Fitting a nanobody to a zinc finger and its neighboring helix

How does a binder grip a surface where greasy side chains lie among long, charged ones, beside a loop that offers bare backbone? It must cover the hydrophobic parts without stranding the polar ones. That is the problem posed by this DksA/TraR C4-type zinc finger domain-containing protein from Candidatus Nealsonbacteria.

The target sequence is: MISEKTLSSNRKHLEDNIARLERELDKHPSVKVNKDNDFNQNQLAIYNHEASKAMLADCKVALERMNMGIYERCAKCGKDISEDRLIAQPQASHCRPCQEEIGLHVR

The starting nanobody is: QVQLQESGGGLVQAGGSLRLSCAASAAIDDIYIVGWYRQAPGKERAAAAAALGGGAGNAADSVKGRFTISRDNAKNTVYLQMNSLKPEDTAVYYCAALRIGGFFPLYWGQGTQVTVSS

A model of the two together, with the target as the first chain:
């Protein structure tokens, strides 16, 4: 059972991240490929933009899991996600074993 | 994108039971959490129950022990079994799907009315 202190702290963290990410994505709604940059610089910019969109979605999912009363429950197996994991990654939806089973550690 | 259609609502006497269904237009596998929300007259929409993977589920405290959620992935359908219904359970019940790892995380059905008479 996640503590009420951690739940409140994590909710604020998620809300702050959402506000920041929405502002950033609103300013830069698409990746601008800079012809003065080399190929690797443009690929990093594309990756960072997609990562920001994915993080925004993960934070919104995490808040809705709080509203549903399942924030501390793994979406795949239904077992608890450790409080330490949720403190480290408030946006997490899976326990460590299920996250490893999904592979690539993507989300 | 998933579309959701609720059914099974209606009028029932207090103490009765209803089973709501939420049919999905696409597979509702491990990448979706499906749950039920309800909105009573004059109140905000609130979560009532959610289905988890591994056959687990959660119900809000106000309905715990009375409502049970289950899902049948072969039929792309989630069920809410509602027992020992009370007049305060009267609400529009909405099915919702929460997509894990997607850019558009939340999808709503159109709702089904449940009315519990005293």
């Amino acid at each position: 059972m996640i503590s009420e202190k951690t739940l409140s702290s994590n909710r604020k963290h998620l809300e702050d991240n959402i506000a920041r990410l929405e502002r950033e994505l609103d300013k830069h709604p698409s990746v601008k490929v800079n012809k003065d940059n080399d190929f690797n610089q443009n690929q990093l910019a594309i990756y960072n933009h997609e990562a920001s969109k994915a993080m925004l979605a993960d934070c919104k999912v995490a808040l809705e899991r709080m509203n549903m009363g399942i924030y501390e429950r793994c979406a795949k197996c239904g077992k608890d996600i450790s409080e330490d994991r949720l403190i480290a990654q408030p946006q997490a939806s899976h326990c460590r074993p299920c996250q490893e089973e999904i592979g690539l550690h993507v989300r | 994108q998933v579309q959701l259609q609720e059914s099974g609502g209606g009028l029932v006497q207090a103490g009765g039971s209803l089973r709501l269904s939420c049919a999905a237009s696409a597979a509702i596998d491990d990448i979706y959490i499906v749950g039920w929300y309800r909105q009573a007259p004059g109140k905000e929409r609130a979560a009532a129950a959610a289905a988890l993977g591994g056959g687990a589920g959660n119900a809000a405290d106000s309905v715990k022990g009375r409502f049970t959620i289950s899902r049948d992935n072969a039929k792309n359908t989630v069920y809410l079994q509602m027992n020992s219904l009370k007049p305060e359970d009267t609400a529009v019940y909405y099915c919702a799907a929460l997509r894990i790892g997607g850019f558009f995380p939340l999808y709503w059905g159109q709702g089904t009315q449940v009315t519990v008479s005293s």

Nothing here is measured in a lab: the structures are computed, and each effect is judged by a prediction model's interface score. Numbering runs sequentially along each chain, without antibody conventions.

At the start, the binder's framework and CDR3 meet the target's helix around V61, E64 and M68, while CDR1 and CDR2 reach the loop from I70 to G78. Each trial alters the best design so far, the template. Swapped residues are always the binder's, and the residues they touch are the target's.

We begin with G53->P and I100->M. G53 makes a backbone hydrogen bond with A75, and I100 rests against A75 and S93. Predicted binding is reduced. P53 now leans on A75 and K76, and M100 on V61 and A75. Proline has no amide hydrogen to donate, and the missing bond may matter, though either swap could be responsible.

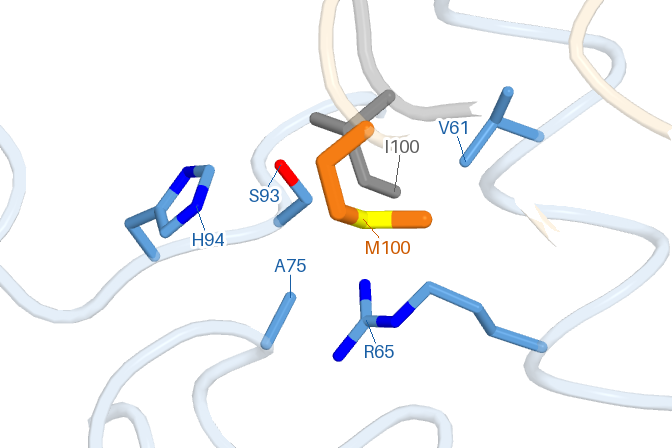
I100->M near target V61, A75 and S93, with the old side chain gray, the new one orange and target residues blue. The close-ups each come from a single predicted structure, whose polar contacts are dashed; the description keeps to bonds found in a majority of the models.

Next comes L52->G alone, removing a CDR2 side chain that lies against I70, R73 and G78. The variant is a far poorer predicted binder, and the model cannot place it reliably. This arrangement probably depends on leucine's contacts, or glycine leaves the loop too flexible.

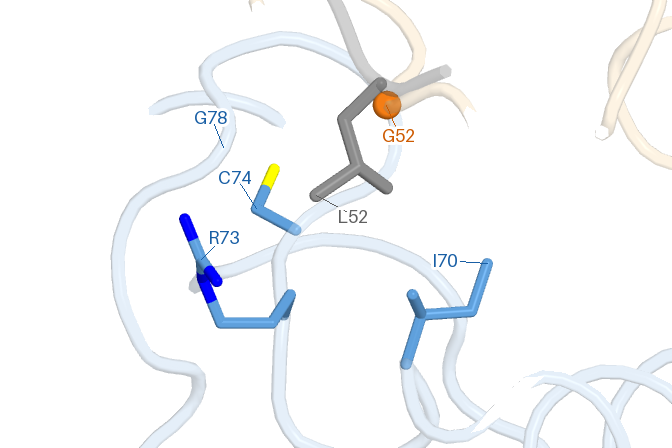
L52->G laid onto the template's pose, near target I70, R73 and G78.

Now take G53->A with G101->S. The first glycine bonds to A75, and the second just grazes D58. The pair is computed to be unfavorable. A53 only brushes A75 and K76, and S101 finds no steady partner. Binder F104 gains A57 and K60, but I33 loses A75 and I100 loses S93, suggesting a looser hold on the target's loops.

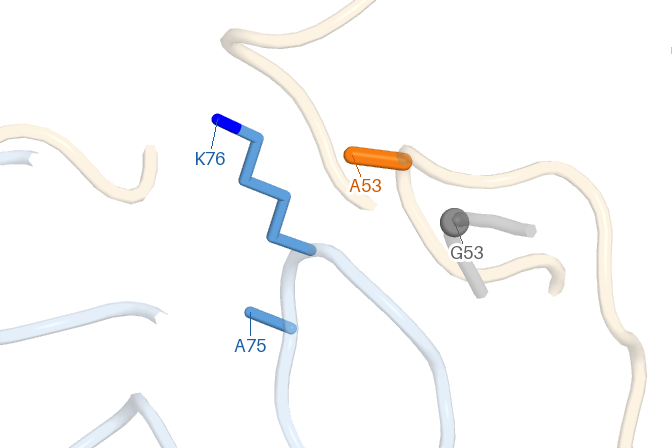
G53->A beside target A75 and K76.

G53->A returns with F103->M, changing the A75 bonding position and a ring that touches K53. This design is inferior by the score. M103 keeps K53, but A53 again lacks the backbone bond. Although binder L98 gains M68, D30 loses its salt bridge to K76 and L106 loses E64. The shared alanine is a suspect, but is never tested alone.

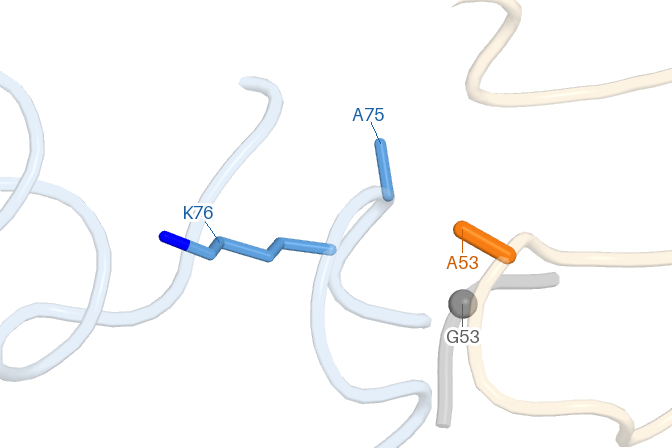
G53->A with target A75 and K76 drawn.

L52->W and I100->F put aromatic rings where leucine meets I70, R73 and G78 and isoleucine meets A75 and S93. Predicted binding is greatly reduced, with no trustworthy docking. One or both rings may be too large.

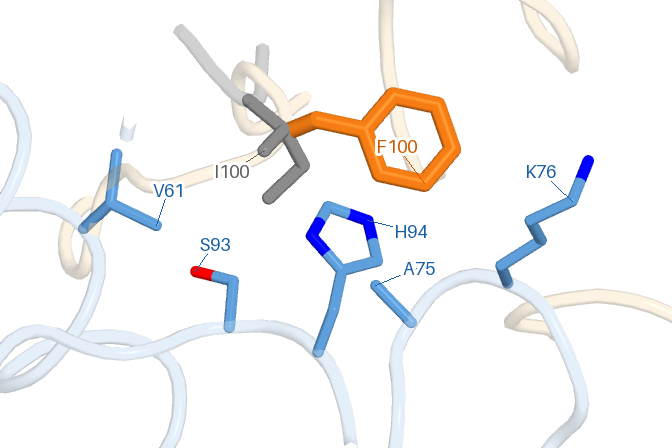
I100->F laid onto the template's pose, near target V61, A75 and S93.

The next trial, G53->L with G101->F, gives side chains to the glycines at A75 and D58. It is computed to be strongly unfavorable. No dependable complex emerges, so crowding or a changed loop shape is only a guess.

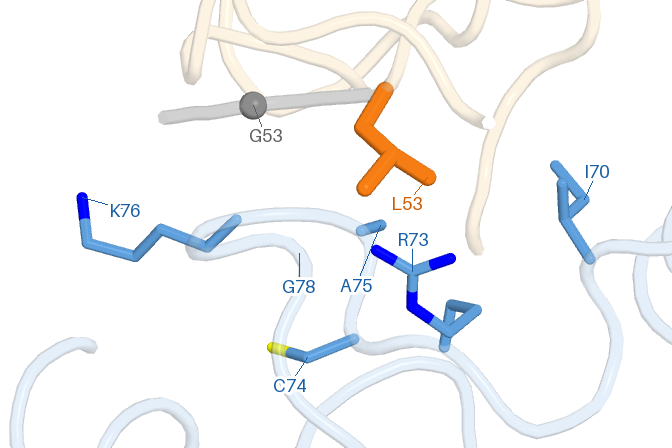
G53->L overlaid on the template's pose, near target R73, A75 and K76.

G35->L alters a CDR1 glycine that skims M68, while I100->L rearranges the branching against A75 and S93. The result is far inferior by the score, and its placement is uncertain. Position 35 may have little room, though the isoleucine's shape could matter too.

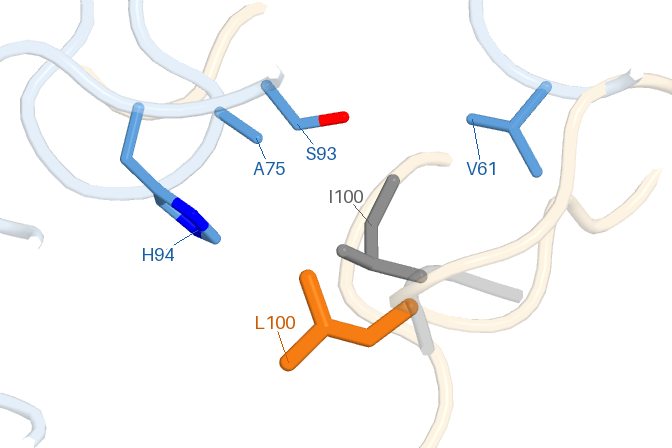
I100->L laid onto the template's pose, near target V61, A75 and S93.

G35->Y and G53->L together replace the glycine near M68 and the one bonded to A75. We get a much poorer predicted binder, with no settled orientation. Both swaps add bulk where backbone approaches the target, which may hold the surfaces apart.

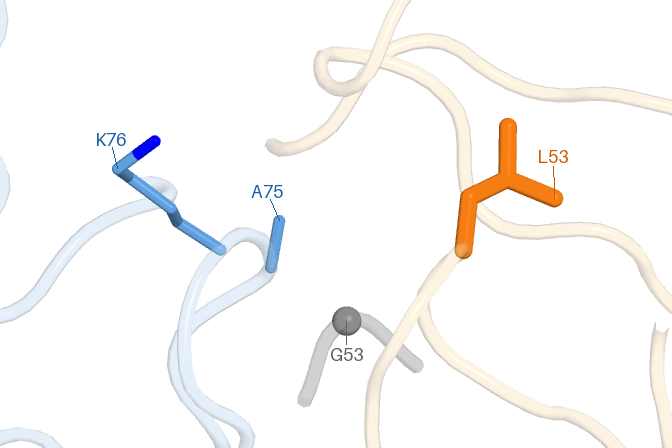
G53->L overlaid on the template's pose, beside target A75 and K76.

Now G53->A accompanies L98->Y. The glycine bonds to A75, and the leucine sits against V61 and E64. Predicted binding is sharply reduced, and the model finds no convincing fit. Since the other A53 variants still dock, tyrosine's larger, polar-tipped ring is the likelier cause.

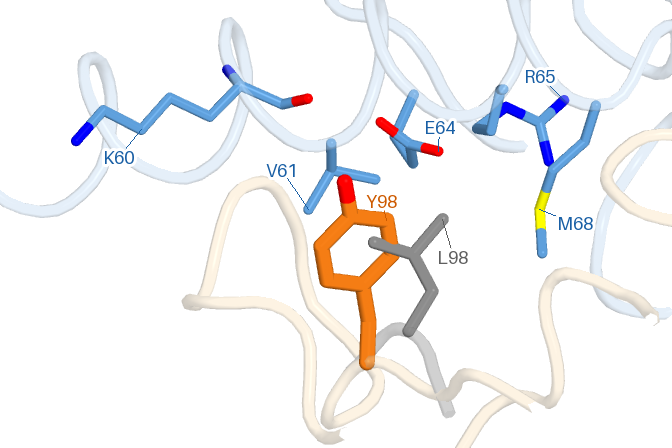
L98->Y laid onto the template's pose, near target V61, E64 and M68.

In CDR1 we try D30->Y and I33->M. The aspartate pairs with K76, and the isoleucine touches R65, I70 and A75. This is computed to be highly unfavorable, leaving no reliable pose. Losing a charge pair and a compact hydrophobic contact at once could explain it.

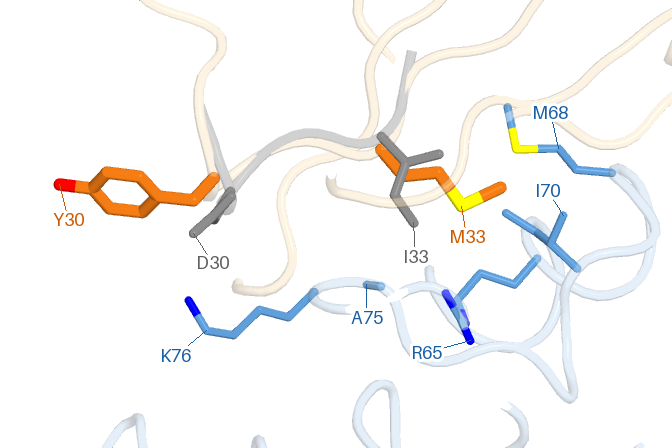
D30->Y and I33->M overlaid on the template's pose, near target R65, I70, A75 and K76.

N58->W comes with L106->V. The asparagine hydrogen bonds to the backbone of M68 and G69 and touches I70, while the leucine contacts E64. The variant is markedly inferior by the score and cannot be positioned with confidence. Tryptophan may crowd that turn, or valine may fall short of the helix.

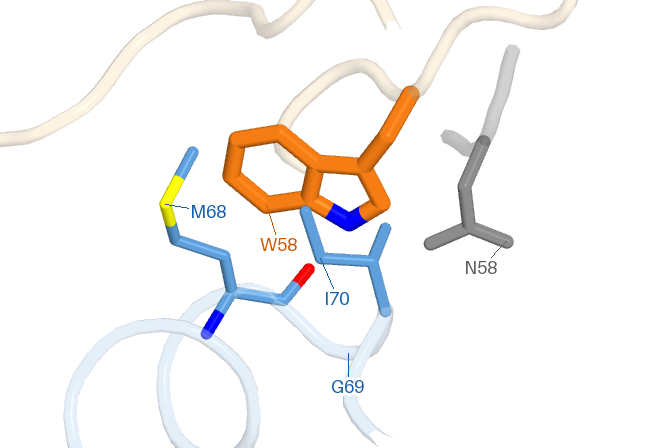
N58->W near target M68, G69 and I70.

L52->W is now paired with G101->Y, changing the leucine against I70, R73 and G78 and the glycine near D58. Predicted binding is again greatly reduced, without a credible docking. Both tryptophan variants fare this way, hinting at limited space at 52, though each carries a second new ring.

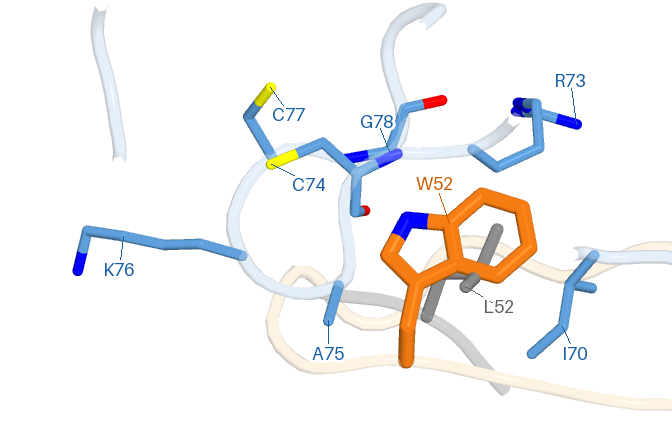
L52->W laid onto the template's pose, near target I70, R73 and G78.

Consider G53->T with P105->I. The glycine bonds to A75, and the proline lightly touches A57, K60 and V61. This is a better predicted binder, and it becomes the template. The pose shifts: T53 rests against I70 and R73, while I105 has no steady contact. Binder A48 gains a backbone bond with N67, and A48 and A51 take over from A47 and A50 against M68; I33 loses A75. The new seating may compensate for the lost A75 bond, but neither swap can claim the credit alone.

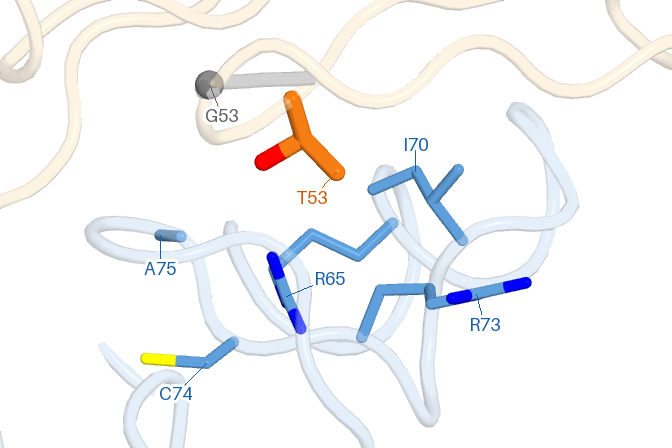
G53->T with the old binder laid onto the new pose, near target I70, R73 and A75.

I105->A then trims a side chain that has no steady partner. Predicted binding is improved, and the alanine is carried forward. It has no steady partner either, so contacts do not explain the gain. A smaller residue may simply suit the CDR3 loop.

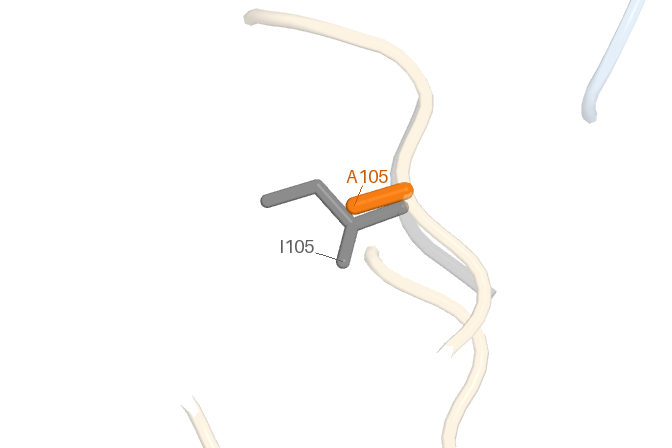
I105->A, with no target residue close enough to draw.

L106->I moves a branch point in the side chain touching E64. The swap is computed to be unfavorable, so leucine stays. I106 still meets E64, while binder A50 gains M68 and L98 loses it. Branching nearer the backbone may nudge neighboring residues.

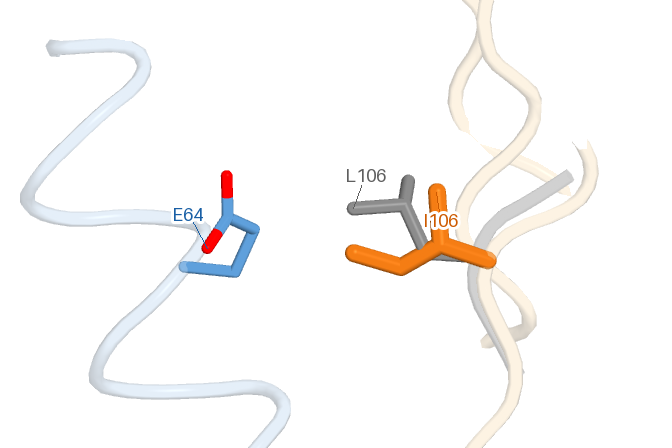
L106->I beside target E64.

G54->D changes a glycine that, in this template, makes a backbone hydrogen bond with K76. The variant is a poorer predicted binder and is set aside. Binder A50 gains M68, but D54 loses the bond and only skims C77 and G78, forming no salt bridge with the lysine. Glycine probably permits a backbone shape that aspartate resists.

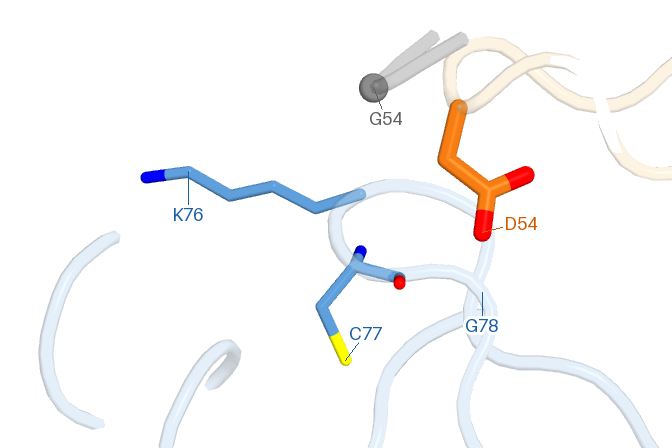
G54->D near target K76, C77 and G78.

Now we try L52->A with N58->V. In this template the leucine only grazes I70, R73, C74, A75 and G78, while the asparagine touches I70 and hydrogen bonds to R73 and the G69 backbone. The pair is superior by the score, and both are kept. A52 sits against A75, and V58 against I70, without those hydrogen bonds. Binder A50 regains M68, T53 meets K76, and G55 forms a backbone bond with C77. Smaller side chains plausibly let CDR2 settle closer. Unlike the earlier glycine, alanine keeps a methyl group and enters a shifted pose, though its effect is not separated from valine's.

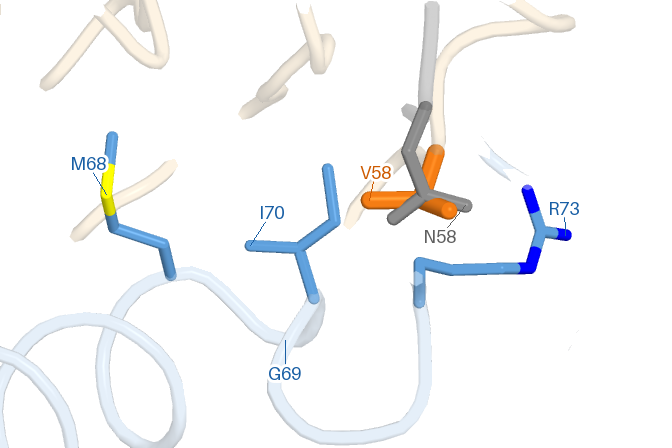
N58->V near target M68, G69, I70 and R73.

That design is the best overall, a far better predicted binder than the start, with a confidently modelled interface. It carries L52->A, G53->T, N58->V and P105->A.

Its sequence is: QVQLQESGGGLVQAGGSLRLSCAASAAIDDIYIVGWYRQAPGKERAAAAAAATGGAGVAADSVKGRFTISRDNAKNTVYLQMNSLKPEDTAVYYCAALRIGGFFALYWGQGTQVTVSS

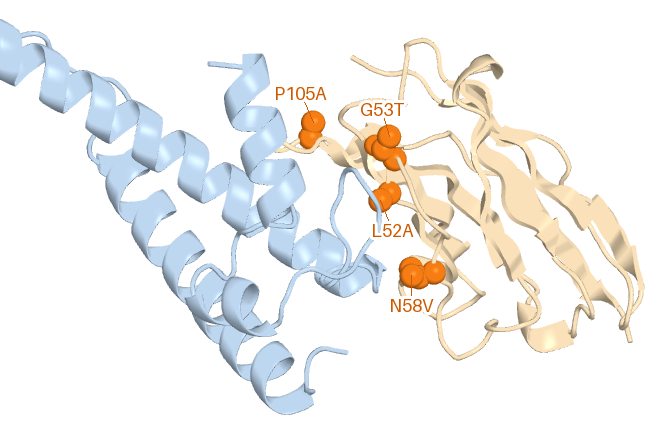
The final complex, with the target pale blue, the binder pale orange and side chains that differ from the start as orange spheres.

So what does this target want? Along its helix, the predictions favor hydrophobic cover: binder L98 against V61, E64 and M68, F104 against A57, K60 and V61, and leucine at 106 against E64, which also hydrogen bonds to binder Y37. Around target M68, I70 and A75, they favor compact nonpolar side chains, supplied by binder I33, A47, A50, A52, V58 and I100.

At the zinc finger loop, they favor backbone pairing. Binder T53, G54 and G55 bond to target A75, K76 and C77 in turn, and the backbone of binder A56 bonds to R73. Alanine is preferred to isoleucine at binder position 105.

The predictions argue against aspartate at 54, isoleucine at 106 and, in the starting pose, glycine at 52. Every variant adding an aromatic ring also fares much worse, although always with a second swap. What they favor is a close fit, with modest side chains that let the two backbones meet.